# Nanobody swaps against a FeoA-like domain

The target is a ferrous iron transporter FeoA-like domain-containing protein from Austwickia, and the sequence shown may be one domain of it.

Target sequence: MPCSKTPLPLAEMPLGVSHTLDSVTVVDGPRRRLSELGLRPGARLTVLRRTAGGGRIVSVDGSRIALDAQITHQLTGYAREATA

The binder is a 125-residue nanobody, numbered sequentially along the chain, as is the target.

Starting sequence: DVQLVESGGGLVQPGGSLRLSCAASGRTFSGYEMGWFRQAPGKEREFVVAINWGGSTEDAVSLEGRFTISRDNAKNTVYLQINSLRPEDTAVYYCASSRVQLVGADDYSELFDYWGQGTLVTVSS

Backbone model:
């Protein structure tokens, strides 16, 4: 059973469950673009859907961001509790 | 609805350069990711390059930076500059728009909601 203290790669995050981004091991240009779009440690994100090729679409601060498969394995985060 | 119309295609010589235009009619494409795709005869459509509203770009790694996208938001127009043209660049080039921002060199064609009719670029061999 996953818990909020077990970090998950973004590629393994369940759809629709809010997570807090913990680590970013992406390097070079993609790292800079992620930071510009708000994907930094501490950001709240939700995976909205999977894309062909193993990528994901996430929601961050009102924006939708499509991430390729490689990047989804290089971002990890903790689940947020589903509370009102 | 948004309609996208490409122009600027034609016959060019290898090593040449070409600039394609994509004009949006109807609504502005503020907040949209704009992109270019291409489809060579007998092949699947492939991603070329995209640009977000703020000007940050993403391109296909295999194209070696020969394709540069830019946008003029005041004119609702997006451009594709193609340099060092090669016969393998012969294709129909499509402009497309999406409400999703792209990170990474991936084929995101399923994410684009609006597509133009395409403009043919032929590079002589």
């Amino acid at each position: 059973m996953p818990c909020s203290k077990t970090p998950l790669p973004l590629a393994e995050m369940p759809l629709g469950v809010s997570h807090t981004l913990d680590s970013v091991t992406v390097v070079d240009g993609p790292r800079r673009r992620l930071s510009e779009l708000g994907l930094r440690p501490g950001a709240r994100l939700t995976v909205l859907r999977r894309t062909a090729g193993g990528g994901r679409i996430v929601s961050v601060d009102g924006s939708r961001i499509a991430l390729d498969a490689q990047i989804t394995h290089q971002l990890t985060g903790y689940a947020r509790e589903a509370t009102a | 609805d948004v309609q996208l119309v490409e122009s600027g295609g034609g016959l060019v010589q290898p090593g040449g350069s070409l600039r394609l235009s994509c004009a949006a009619s109807g609504r502005t494409f503020s907040g949209y990711e704009m992109g270019w795709f291409r489809q060579a005869p007998g092949k699947e459509r492939e991603f070329v390059v995209a640009i977000n509203w703020g000007g940050s770009t993403e391109d296909a790694v295999s194209l070696e930076g020969r394709f540069t996208i830019s946008r003029d938001n005041a004119k609702n127009t997006v451009y594709l500059q193609i340099n060092s043209l090669r016969p393998e660049d012969t294709a129909v080039y499509y402009c497309a728009s999406s409400r999703v921002q792209l990170v990474g060199a991936d084929d995101y064609s399923e994410l684009f909601d609006y597509w133009g009719q395409g403009t043919l670029v032929t590079v002589s061999s």

The site spans the target's helical stretch from P30 to L37, its strand from S63 to L67, nearby D68 and I71, and a flank from R49 to I57. The binder's CDR3 loop initially lies along the strand, while CDR2 reaches target R33.

All structures and binding effects here are predicted; none come from measurements. Each mutant is compared with the parent sequence, meaning the best design so far.

## 1. Q101→D and Y108→W

Here Q101→D and Y108→W are examined, and predicted binding is enhanced. D101 keeps the glutamine's packing against target L37 and its backbone hydrogen bonds with R64 and A66. W108 gives up the tyrosine's hydrogen bond to the target's D68 backbone but spreads from A66 onto L67 and D68. Binder D106 also stops pressing on the like-charged D68, and binder S56 gains a hydrogen bond to target R33. Neither swap can be credited alone, and both enter the parent sequence.

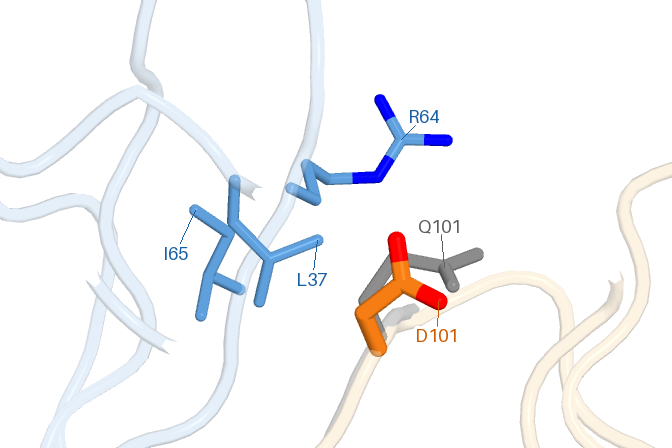
Q101→D beside target L37, R64 and I65, with the old side chain gray, the new one orange and target residues blue. Each close-up shows one of several predicted models, with close polar atoms joined by dashes; a bond that most other predictions lack is treated as absent in the text.

## 2. V103→Q

In the V103→Q mutant, the predicted bond with the target is far weaker than in the parent sequence. The valine nestles among target P30, R33, L34, L67 and I71, and its backbone hydrogen-bonds with A66 and D68. With glutamine, no reliable binding position emerges. A longer, polar side chain probably suits this largely hydrophobic pocket poorly.

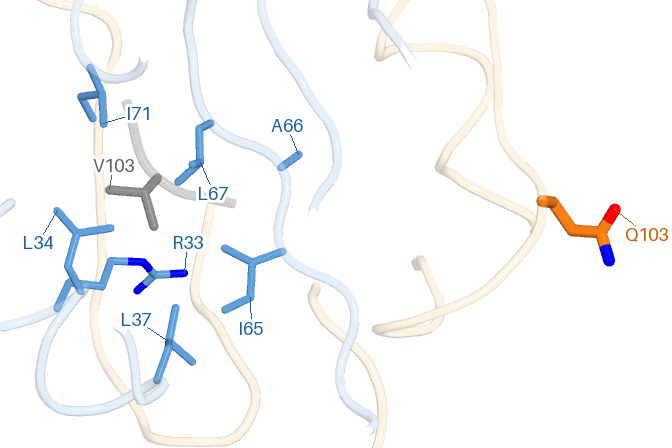
V103→Q laid onto the parent's pose, among target R33, L34, L67 and I71.

## 3. S56→V, E58→D and L102→Y

With S56→V, E58→D and L102→Y, the binder's modelled hold is weaker. V56 loses the serine's hydrogen bonds to target R33, and the shorter D58 loses the glutamate's salt bridge to it. Binder E33 and N52 also let go of that arginine. Y102 keeps its backbone bond to R33 and adds packing on target A66, apparently too little to compensate.

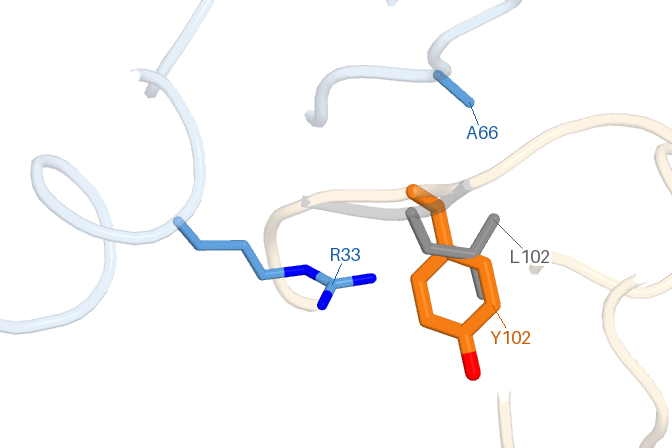
L102→Y with target R33 and A66.

## 4. E58→D, G104→I and D106→N

Here E58→D, G104→I and D106→N are examined, and predicted binding is greatly diminished. In the parent, E58 pairs with target R33, while G104 and D106 only graze the surface around target D68. The mutant has no dependable placement. A shortened acid or new bulk at the glycine could be responsible, but the swaps cannot be separated.

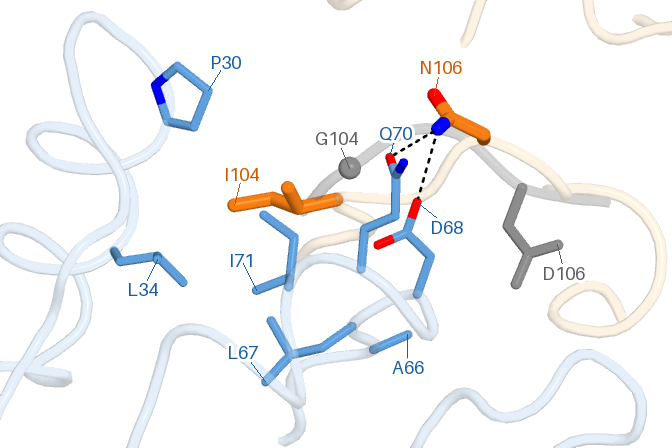
G104→I and D106→N near target P30, L67, D68 and I71.

## 5. V103→T

In the V103→T mutant, the computed bond is far weaker than in the parent sequence, and the binding position becomes uncertain. Threonine has nearly valine's shape but replaces a methyl with a hydroxyl. Alongside the glutamine result, this suggests that the pocket by target L34, L67 and I71 needs nonpolar contact, and matching size is insufficient.

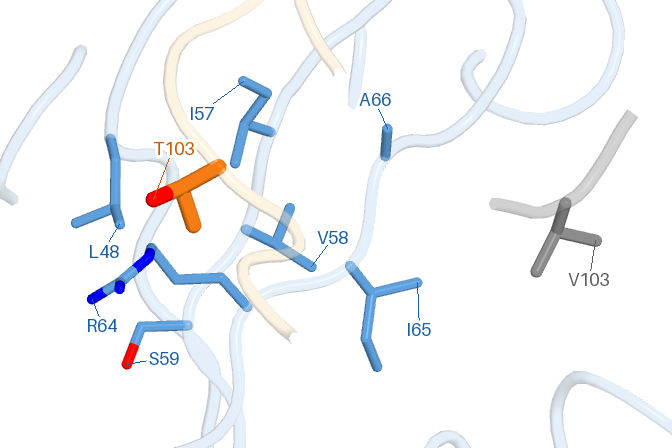
V103→T laid onto the parent's pose, with target I57, R64, I65 and A66.

## 6. W108→I

With W108→I, the predicted hold is much weaker. The tryptophan lies across target A66, L67 and D68, whereas the isoleucine mutant finds no convincing fit. Both tyrosine and tryptophan support an interface here, so a broad ring seems to matter more than hydrophobicity alone.

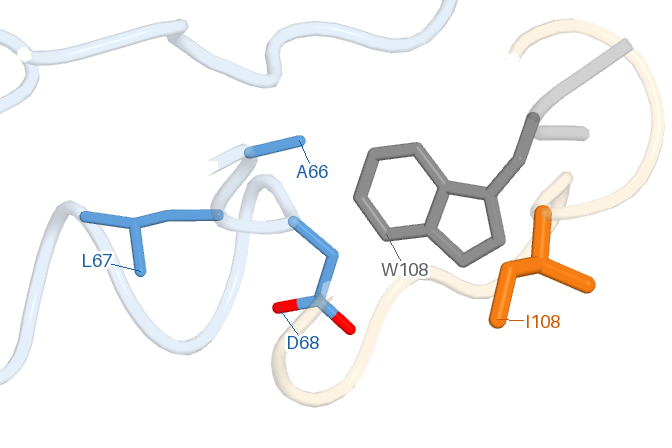
W108→I beside target A66, L67 and D68.

## 7. G54→R and L111→I

Here G54→R and L111→I are examined, and modelled binding is enhanced. G54 has no lasting contact, while R54 brings a positive charge to the edge of target E36. L111 only brushes target R49, I57 and A66, while I111 settles against A66. Charge attraction, closer packing or both may help, and the pair joins the parent sequence.

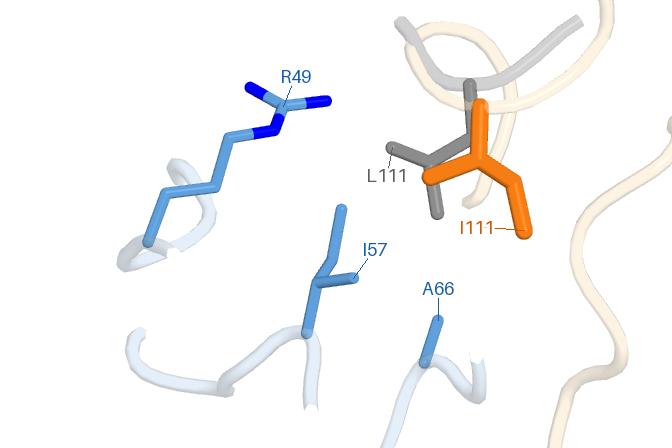
L111→I near target R49, I57 and A66.

## 8. G104→A and D106→N

In the G104→A, D106→N mutant, the expected bond is far weaker than in the parent sequence, with no trustworthy arrangement of the complex. Both original residues merely skim the target near D68, so lost contacts explain little. Even a methyl at 104 may disturb the loop, although D106→N could also be the cause.

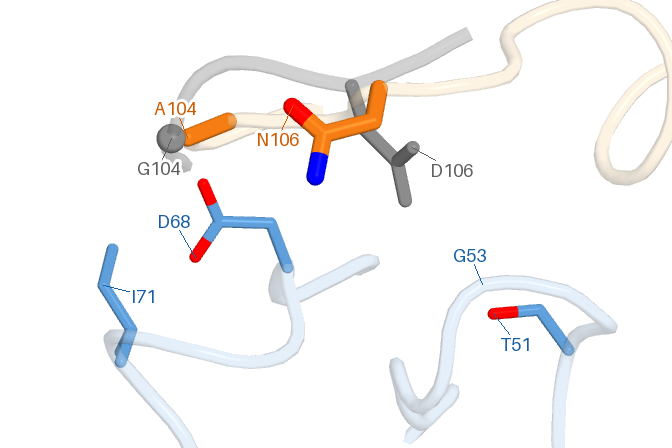
G104→A and D106→N near target T51, G53, D68 and I71.

## 9. L102→M, V103→G and A105→G

With L102→M, V103→G and A105→G, the computed hold is much weaker and no clear binding position remains. In the parent, the backbones of L102 and A105 hydrogen-bond to target R33 and D68, respectively. Removing the valine side chain would empty its pocket, and the added glycines may loosen the loop, though no swap is isolated.

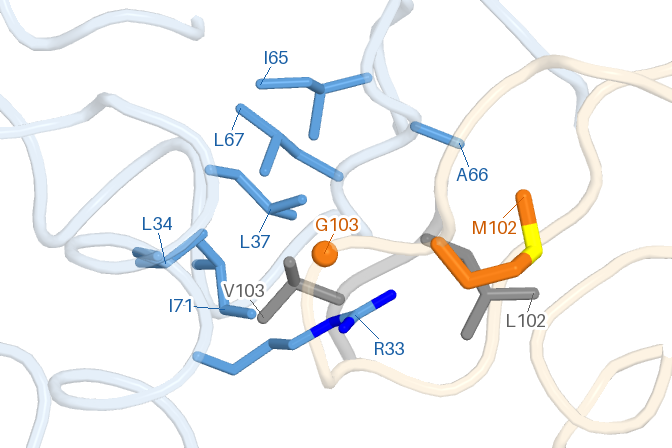
V103→G and L102→M with target R33, L34, L67 and I71.

## 10. G104→H

Here G104→H is examined, and predicted binding is sharply diminished. The glycine makes only glancing contact with target D68 and I71, yet replacing it alone leaves the complex unresolved. There may be no room for a side chain, or the loop may need a backbone bend that glycine adopts most easily.

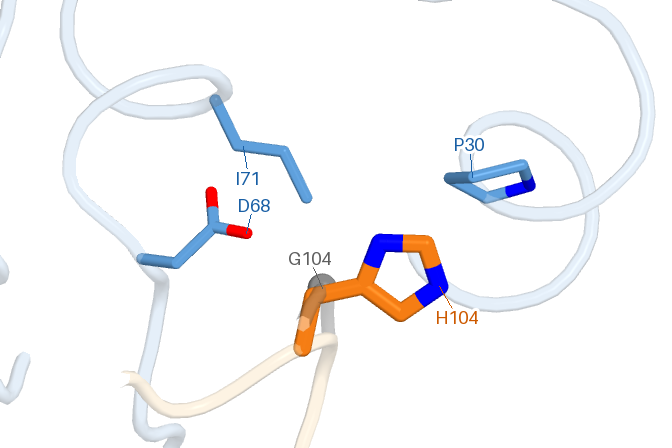
G104→H near target P30, D68 and I71.

## 11. S56→E, L102→K and W108→H

In the S56→E, L102→K, W108→H mutant, the modelled bond is far weaker than in the parent sequence, and the binder cannot be placed reliably. The parent's S56 and L102 both hydrogen-bond to target R33, and W108 covers target A66 through D68. A lysine near R33 may be repelled, and histidine offers a smaller, more polar ring. Any of the swaps could contribute.

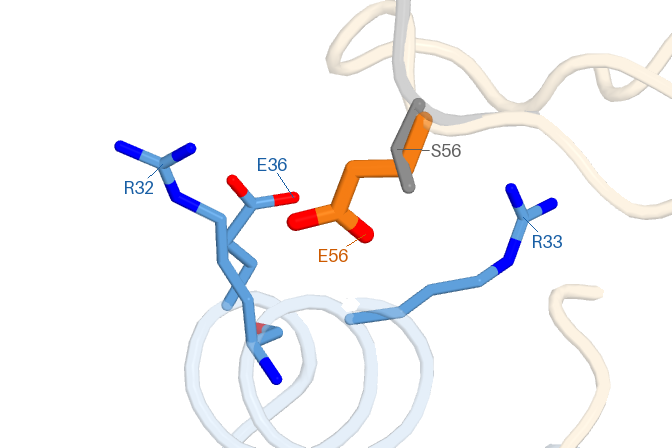
S56→E laid onto the parent's pose, beside target R32, R33 and E36.

## 12. G104→Y

With G104→Y, the predicted hold is much weaker. Glycine's light contact with target D68 and I71 gives way to a complex with no credible arrangement. Tyrosine thus behaves like histidine, supporting the inference that space or backbone geometry restricts this position.

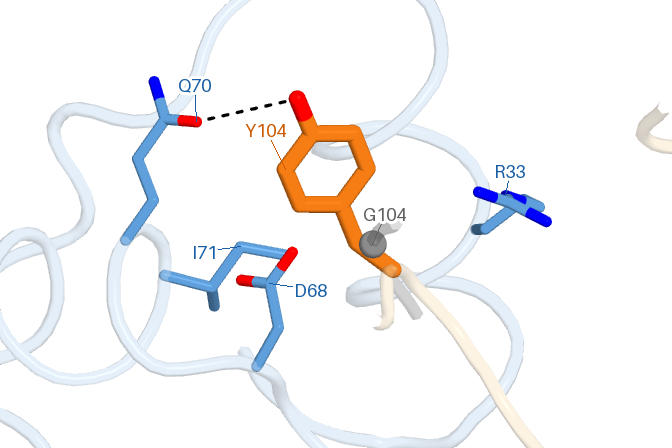
G104→Y near target R33, D68, Q70 and I71.

## 13. N52→I and R54→N

Here N52→I and R54→N are examined, and computed binding is greatly diminished. I52 still packs on target R33, and N54 turns a marginal contact with target E36 into a hydrogen bond. Despite some added CDR3 packing, binder E33 loses its salt bridge to target R33, S56 its backbone bond to R33, and E110 its salt bridge to target R49. These wider losses plausibly outweigh the gains.

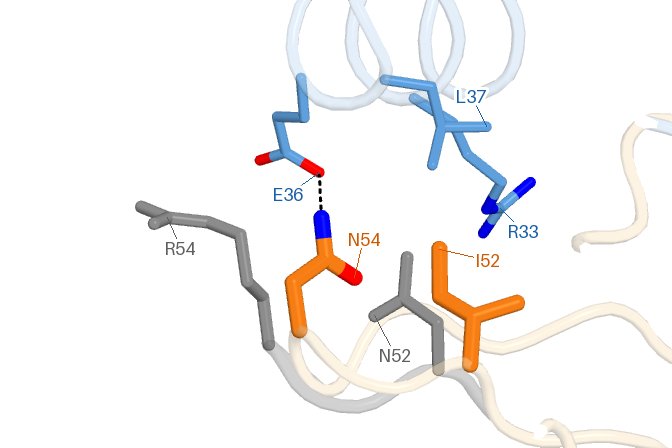
N52→I and R54→N with target R33, E36 and L37.

## 14. N52→Y

In the N52→Y mutant, the predicted bond is far weaker than in the parent sequence. Tyrosine packs on target R33 as asparagine does, but binder S56 loses its backbone bond to that arginine, and E58 loses both packing and salt bridge. As with isoleucine, the neighbours suffer, suggesting that the small, polar asparagine helps organize CDR2 around R33.

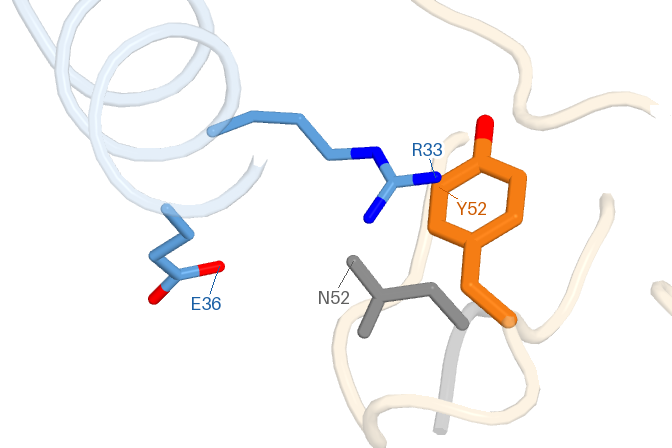
N52→Y beside target R33 and E36.

## 15. E110→N

With E110→N, the expected hold is weaker. The glutamate forms a salt bridge with target R49, rests on T51 and hydrogen-bonds to the A52 backbone. The shorter, neutral asparagine only grazes R49 and A52, and binder I111 slips off target A66. Charge and reach may both secure this flank.

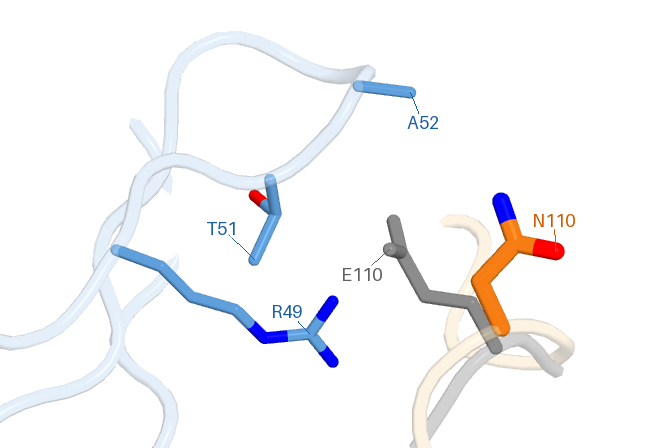
E110→N near target R49, T51 and A52.

## 16. R54→Y and E110→Q

Here R54→Y and E110→Q are examined, and modelled binding is greatly diminished. Y54 loses the arginine's light contact with target E36. Q110 has glutamate's length without its charge and retains only a faint contact with target R49. Binder E33, S56 and E58 also lose interactions with target R33, so both ends of the interface appear to loosen.

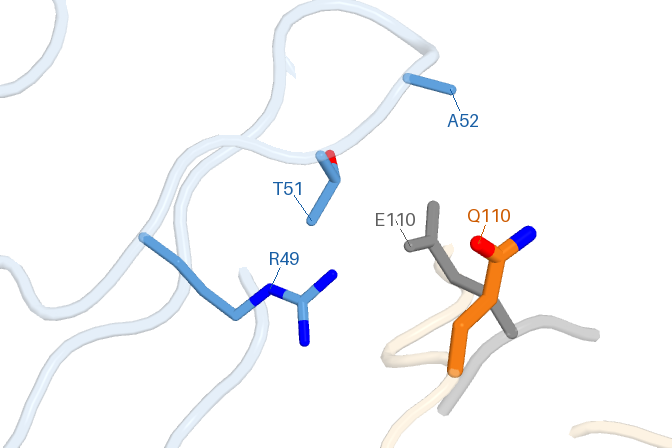
E110→Q near target R49, T51 and A52.

## 17. R54→Y, T57→Y and E110→D

In the R54→Y, T57→Y, E110→D mutant, the computed bond is weaker than in the parent sequence. Y54 again leaves target E36, and Y57 only brushes target R33, as threonine does. D110 keeps the salt bridge to target R49 and the bond to A52, while its packing shifts from T51 to A52. The retained charge may explain why the loss is milder than with Q110, though the mutants also differ at 57.

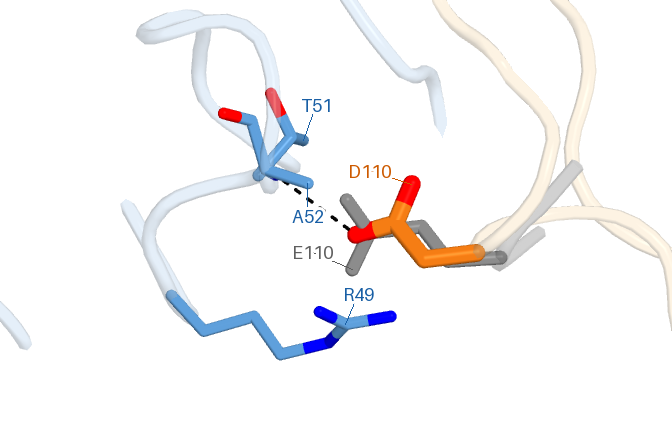
E110→D near target R49, T51 and A52.

## 18. D101→W

With D101→W, the predicted hold is stronger, and the swap enters the parent sequence. Tryptophan keeps the packing on target L37 and the backbone bonds with R64 and A66, while binder E33, S56 and L102 lose polar contacts with target R33. These changes do not explain the gain. A large nonpolar ring may simply suit L37 better than a carboxylate does.

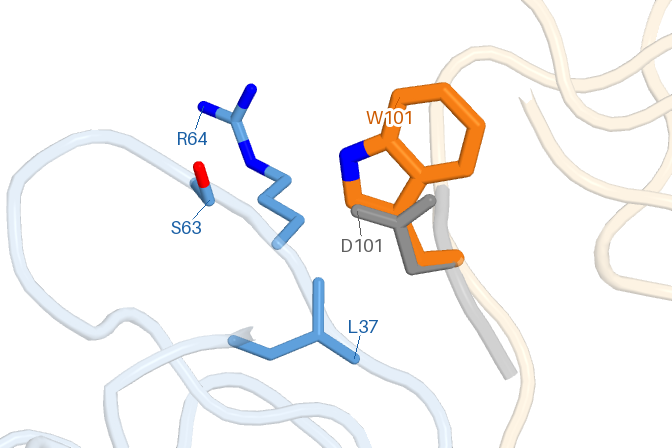
D101→W beside target L37, S63 and R64.

## 19. S56→M, L102→I and A105→K

Here S56→M, L102→I and A105→K are examined, and predicted binding is enhanced. M56 gives up the serine's hydrogen bond to target R33 but extends its packing from R33 to E36. I102 stays peripheral, like the leucine. K105 keeps the backbone bond to target D68 and may add charge attraction, although no salt bridge appears. All three swaps are kept, with their separate contributions unknown.

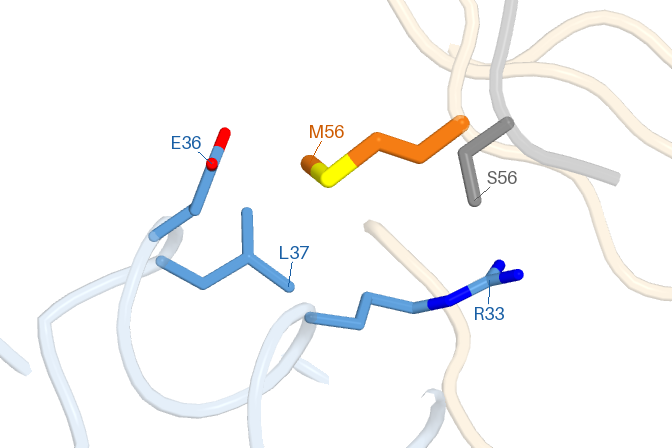
S56→M with target R33, E36 and L37.

## What the target wants from a binder

The last mutant is the best overall and is predicted to bind far better than the start. It carries G54→R, S56→M, Q101→W, L102→I, A105→K, Y108→W and L111→I.

Final sequence: DVQLVESGGGLVQPGGSLRLSCAASGRTFSGYEMGWFRQAPGKEREFVVAINWRGMTEDAVSLEGRFTISRDNAKNTVYLQINSLRPEDTAVYYCASSRVWIVGKDDWSEIFDYWGQGTLVTVSS

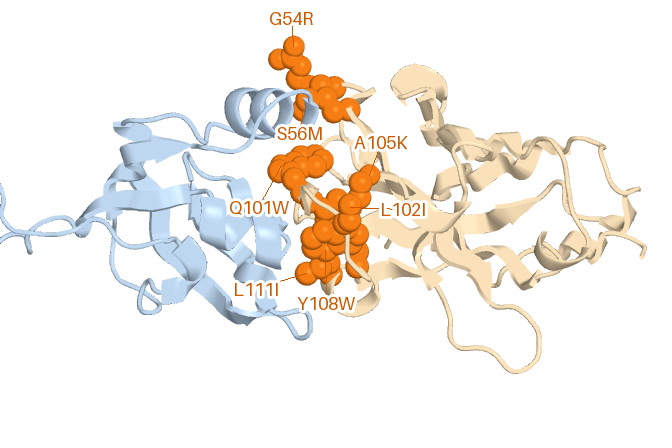
The final complex, with the target pale blue, the binder pale orange and side chains that differ from the start as orange spheres.

The predictions favor a CDR3 whose backbone pairs with target R64, A66 and D68, supported by nonpolar side chains. In the binder, V103 fills the pocket by target L34, L67 and I71, W101 covers L37 and I65, and W108 spans A66 through D68. Binder V100 and I111 add packing around target A66.

Around this core, they favor complementary charges: binder E58 against target R33, E110 against R49, and R54 against E36, a pair that forms a salt bridge in the final model. Binder M56 packs along target R33 and E36.

They weigh against polar residues at binder position 103, replacing glycine at 104, giving up the large ring at 108, bulkier hydrophobic residues at 52, and removing the charge at 110.